Researcher: The target is a bacterial BON domain-containing protein: MTVHDPKPPLPASYRIRVDGLLDDRWVPWFDGLTLSRDGNGTTTLRGPVPDQAALHGLLVKIRDLGIILISVEVLDLPNTRPRQQL

The starting antibody Fv is: VH: EVQLVQSGAEVKKPGSSVKVSCKASGGNFRYLFISWVRQAPGQGLEWMGGIIIAFDETNYAQKFQGRVTITADESTSTAYMELSSLRSEDTAVYYCARLNPASLYFYIWGQGTLVTVSS VL: NFMLTQPHSVSESPGKTVTISCTRSSGSIDDNDVYWYQQRPGSAPTTVIYRNDQRASGVPDRFSGSIDSSSNSASLTISGLKTEDEADYYCQSGESLDTGAVFGGGTKLTVL

How does it sit?

Modeller: Every pose and outcome here is a computed prediction, with no lab measurement behind it. Numbering is sequential along each chain; antibody residues carry VH or VL, and the rest are the target's.

CDR-H1 and CDR-H2 lie against the helical residues Arg25, Trp26, Trp29, Asp64 and Leu65. CDR-H3 hydrogen-bonds to the target's backbone, including loop residues Leu21 and Gly66. Salt bridges join VH Glu57 and VL Asp98 to Arg25, and VL Arg51 to Asp19.

Researcher: Is binding lost with VL tyrosine 50 to arginine, in the framework?

Modeller: No, predicted binding is preserved. The tyrosine grazes Asp19 and Ile68, while arginine forms a salt bridge with Asp19, to no evident benefit. The start remains the current lead.

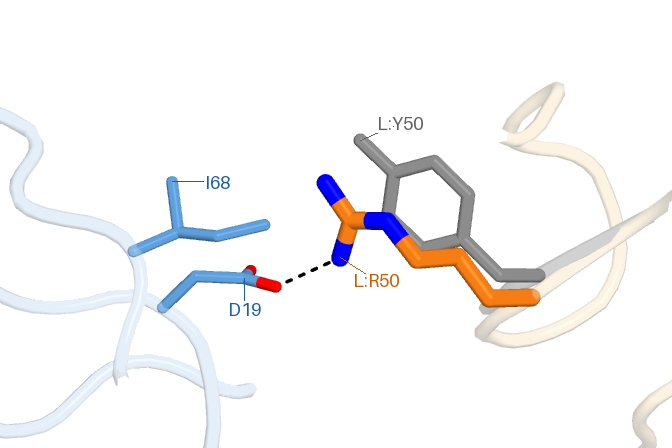
VL tyrosine 50 to arginine beside Asp19 and Ile68, with the old side chain gray, the new one orange and target residues blue. These views use one predicted model apiece and draw its polar contacts as dashes; some don't hold up in repeat predictions, and the text doesn't count them.

Researcher: Does VH tyrosine 31 to lysine, in CDR-H1, make the binder less sticky?

Modeller: Yes, far less sticky in the prediction. The tyrosine rests against Trp29, Lys61, Asp64 and Leu65; with lysine, the antibody cannot be placed reliably. A positive charge may suit this partly hydrophobic patch poorly.

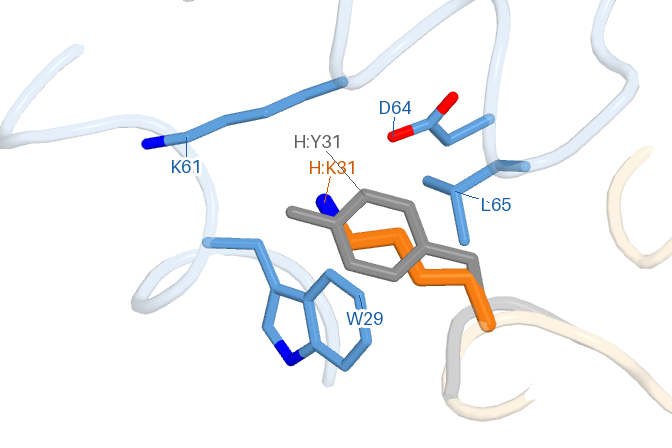
VH tyrosine 31 to lysine, with Trp29, Lys61, Asp64 and Leu65.

Researcher: Should a candidate combining VH arginine 98 to threonine and VL aspartate 98 to tyrosine bind worse?

Modeller: Yes, it is expected to bind far worse. The swaps remove the CDR-H3 side chain that bonds to the Asp64 and Leu65 backbone and the CDR-L3 charge that pairs with Arg25. No trustworthy pose emerges, and neither swap can be blamed alone.

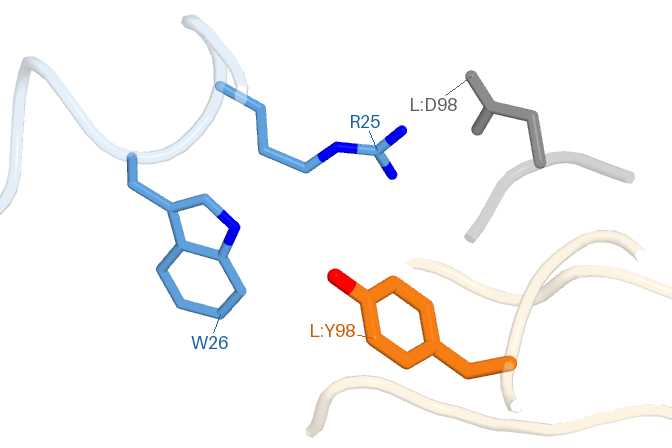
VL aspartate 98 to tyrosine, overlaid on the earlier pose beside Arg25 and Trp26.

Researcher: Sort VH tyrosine 31 to alanine: stronger, weaker or no change.

Modeller: A far stronger predicted binder, which becomes the current lead. Alanine gives up Lys61 but keeps Trp29, Asp64 and Leu65. VH Asn28 gains a hydrogen bond to Asp64, VH Ile52 meets Trp26, and VH Pro101 meets Leu22. Removing the bulky ring probably lets the loops settle closer.

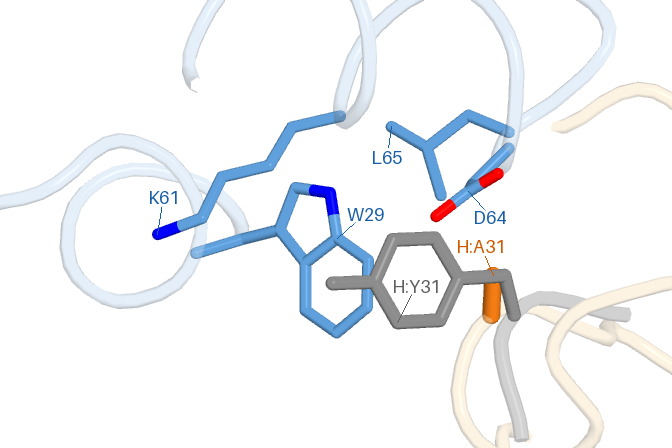
VH tyrosine 31 to alanine, with Trp29, Lys61, Asp64 and Leu65.

Researcher: Is binding lost with VH arginine 30 to tyrosine plus VL arginine 51 to glutamine?

Modeller: Yes, modelled binding declines. In CDR-H1, tyrosine lies against Trp29, which the arginine only brushes. In CDR-L2, glutamine loses the Asp19 salt bridge and just skims Gly20. That loss may be the cost, but the swaps aren't separated.

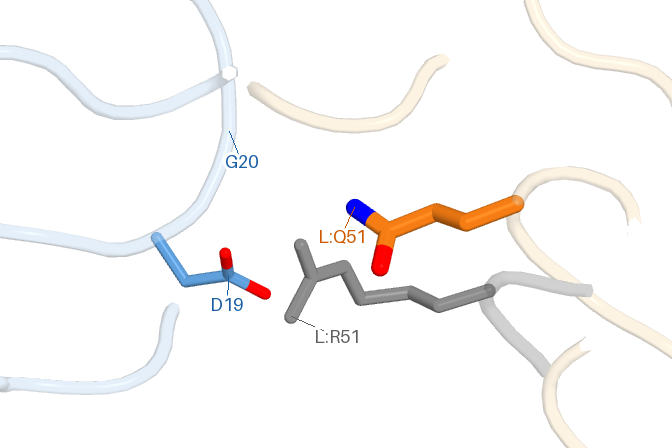
VL arginine 51 to glutamine, with Asp19 and Gly20.

Researcher: Is the binder less sticky with VH alanine 54 to proline, in CDR-H2?

Modeller: Yes, it is predicted to be less sticky. Proline keeps Trp29 and adds Trp26, which VH Phe33 also reaches. However, VH Ile52 loses Trp26 and VH Pro101 loses Leu22, suggesting that the larger residue shifts the fit.

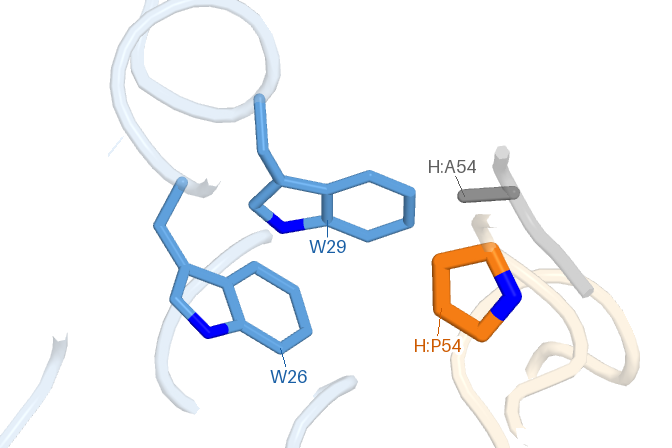
VH alanine 54 to proline, with Trp26 and Trp29.

Researcher: Should VH alanine 54 to valine with VH proline 101 to leucine bind worse than the current lead?

Modeller: Yes, far worse by prediction. Valine also adds Trp26, while leucine in CDR-H3 keeps Trp26 but loses Leu22 and Ile67. VH Ala102 loses Leu22 and its backbone bond to Leu21, and VL Leu97 leaves Arg25. Either swap, or both, may dislodge CDR-H3.

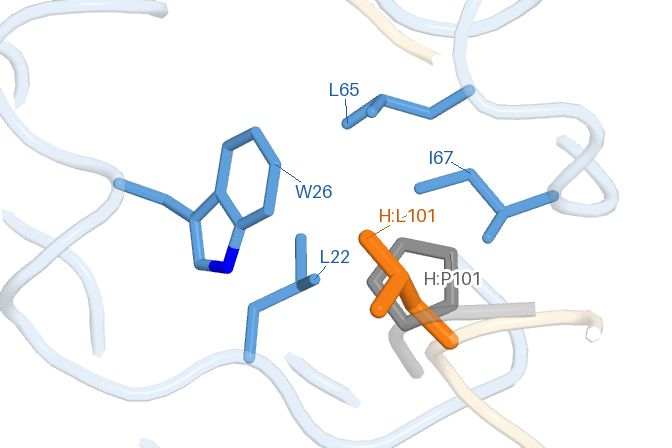
VH proline 101 to leucine, with Leu22, Trp26, Leu65 and Ile67.

Researcher: Is VH arginine 98 to leucine stronger, weaker or unchanged?

Modeller: No change in computed binding. The bonds to the Asp64 and Leu65 backbone vanish and leucine finds no lasting partner, while VL Leu97 gains Trp26. Those bonds appear dispensable here.

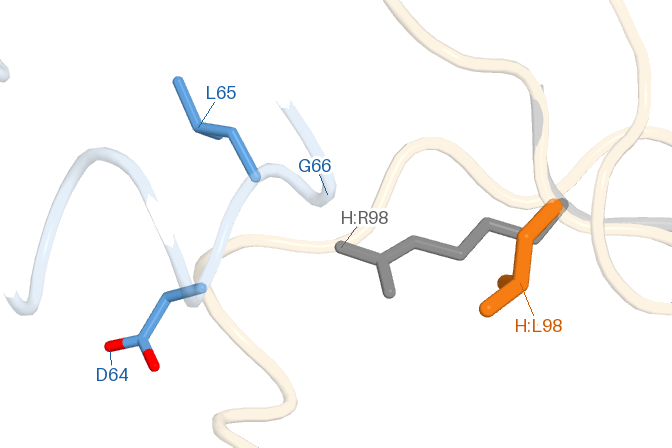
VH arginine 98 to leucine, with Asp64, Leu65 and Gly66.

Researcher: Is binding lost with VH glutamate 57 to leucine, in CDR-H2?

Modeller: No, it is predicted to hold. The Arg25 salt bridge goes, and VH Phe55 also leaves Arg25. New contacts may compensate: VH Arg30 with Trp29, VH Phe55 with Pro28, and VL Leu97 with Asp23.

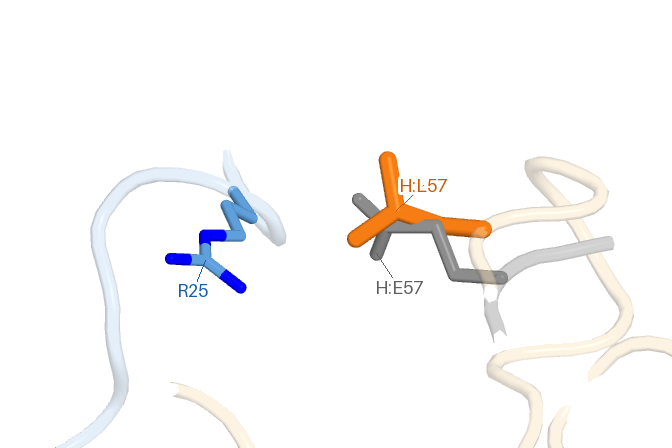
VH glutamate 57 to leucine, with Arg25.

Researcher: Does VH proline 101 to isoleucine plus VL arginine 51 to histidine reduce stickiness?

Modeller: No, the candidate is modelled as about equally sticky. Isoleucine keeps Leu22, Trp26 and Ile67 and adds Leu65. Histidine holds Asp19 through a hydrogen bond in place of the salt bridge, so both sites stay engaged.

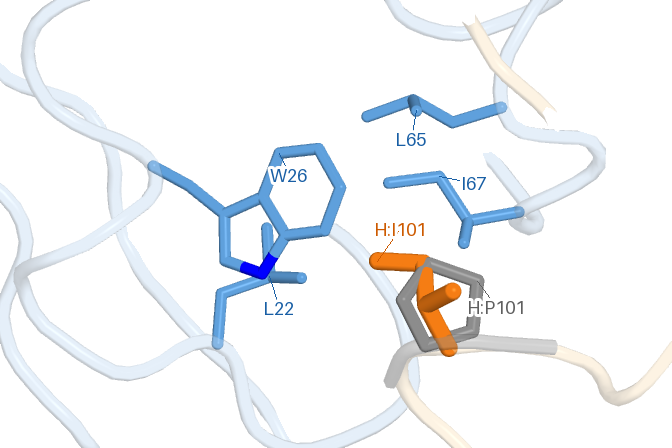
VH proline 101 to isoleucine, with Leu22, Trp26, Leu65 and Ile67.

Researcher: Should VH tyrosine 107 to methionine, in CDR-H3, bind worse?

Modeller: No, it is expected to bind better. Tyrosine makes no consistent contact, whereas methionine settles against Gly66. Its flexible chain may fit the backbone that glycine leaves exposed. It joins VH Ala31 in the current lead.

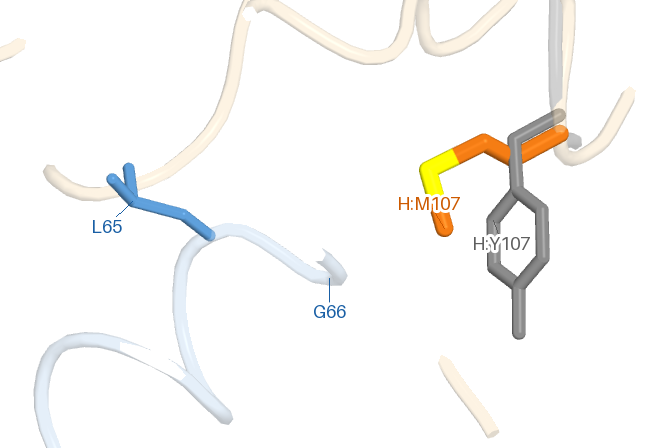
VH tyrosine 107 to methionine, with Leu65 and Gly66.

Researcher: Where does VH glutamate 57 to glutamine fall: stronger, weaker or no change?

Modeller: No predicted change. A hydrogen bond to Arg25 replaces the salt bridge. As with leucine here, the negative charge seems optional.

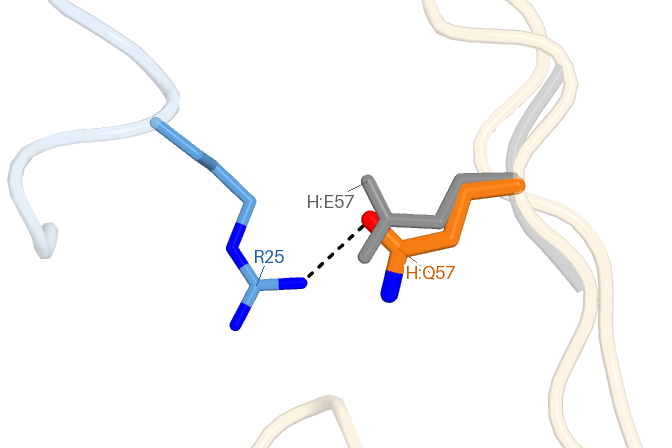
VH glutamate 57 to glutamine, with Arg25.

Researcher: Does VH arginine 30 to leucine cost any binding?

Modeller: No, computed binding is preserved. Leucine makes fuller contact with Trp29, while VL Arg51 loses its close packing against Asp19. The current lead stays.

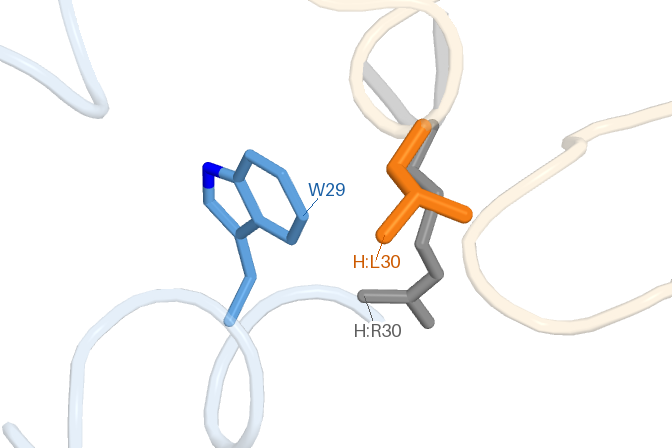
VH arginine 30 to leucine, with Trp29.

Researcher: With VH phenylalanine 33 to valine and VH serine 103 to arginine, is the binder less sticky?

Modeller: No, it is predicted to be stickier, and both swaps enter the current lead. In CDR-H1, valine meets Trp26, where phenylalanine has no stable contact. In CDR-H3, serine only grazes Asp19 and Gly20, but the long, positive arginine pairs with Asp19, lies against Gly20 and hydrogen-bonds to the Gly41 backbone. VH Pro101 loses packing against Leu65, as does VL Arg51 against Asp19. Either swap could be behind the gain.

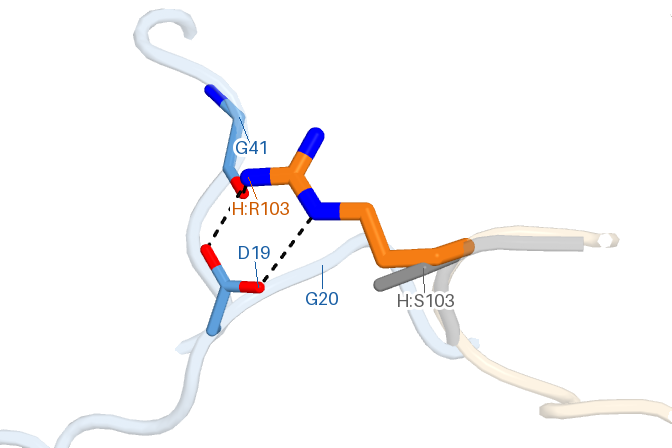
VH serine 103 to arginine, with Asp19, Gly20 and Gly41.

Researcher: Should we expect worse binding from VH methionine 107 to leucine?

Modeller: No, the prediction is about the same. Leucine also covers Gly66. VH Pro101 trades Leu22 for Ile67, VH Ile52 leaves Arg25, and VH Arg98 loses its bond to Leu65, with little net effect. Methionine stays.

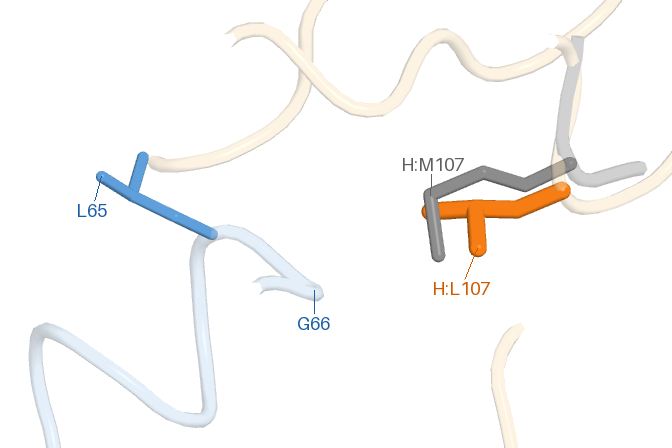
VH methionine 107 to leucine, with Leu65 and Gly66.

Researcher: Sort VH alanine 31 to isoleucine with VH phenylalanine 55 to glutamate: stronger, weaker or no change.

Modeller: A weaker predicted binder. Isoleucine keeps alanine's partners, but glutamate in CDR-H2 hardly reaches Arg25, whereas the phenylalanine ring rests on both Arg25 and Trp26. Lost aromatic packing, extra bulk at VH 31, or both could explain it.

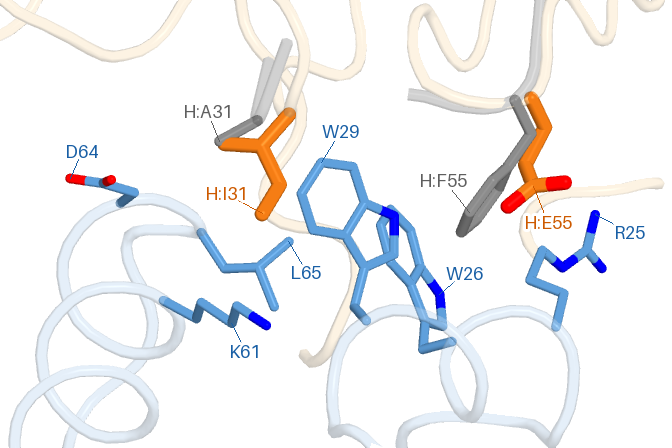
VH alanine 31 to isoleucine and VH phenylalanine 55 to glutamate, with Arg25, Trp26, Trp29, Asp64 and Leu65.

Researcher: Which design is best overall?

Modeller: The one carrying VH Ala31, VH Val33, VH Arg103 and VH Met107. It has a confidently modelled interface and is predicted to bind far better than the start: VH: EVQLVQSGAEVKKPGSSVKVSCKASGGNFRALVISWVRQAPGQGLEWMGGIIIAFDETNYAQKFQGRVTITADESTSTAYMELSSLRSEDTAVYYCARLNPARLYFMIWGQGTLVTVSS VL: NFMLTQPHSVSESPGKTVTISCTRSSGSIDDNDVYWYQQRPGSAPTTVIYRNDQRASGVPDRFSGSIDSSSNSASLTISGLKTEDEADYYCQSGESLDTGAVFGGGTKLTVL

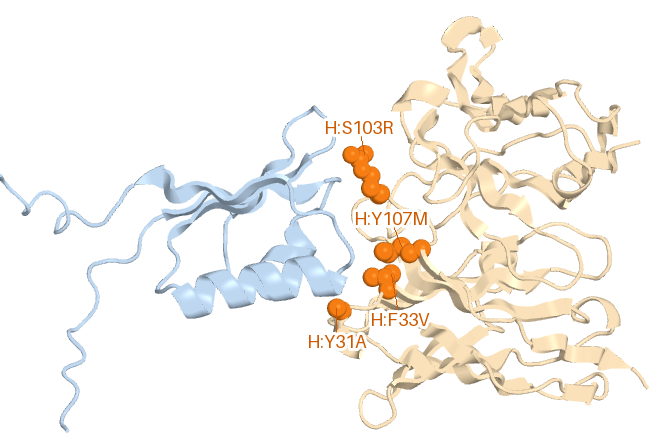
The final complex, with the target pale blue, the binder pale orange and side chains that differ from the start as orange spheres.

Researcher: What does this target want from a binder?

Modeller: The predictions favor a small residue at VH 31, against Trp29, Asp64 and Leu65, and methionine or leucine at VH 107, over Gly66. They favor VH Val33 at Trp26 and VH Arg103 at Asp19, judged only as a pair. The best design also keeps hydrophobic VH Phe55 and VH Pro101 around Trp26, the backbone bond from VH Ala102 to Leu21, and the salt bridges of VL Arg51 and VL Asp98, though none is tested alone.

They disfavor lysine or tyrosine at VH 31 and proline at VH 54. With less certainty, because the swaps come paired, they warn against valine at VH 54, glutamate at VH 55, threonine at VH 98, leucine at VH 101, glutamine at VL 51 and tyrosine at VL 98. The charges at VH 30, 57 and 98 are each replaceable, and an extra salt bridge from VL 50 brings no clear gain, so close fit appears to matter more than additional charge pairs.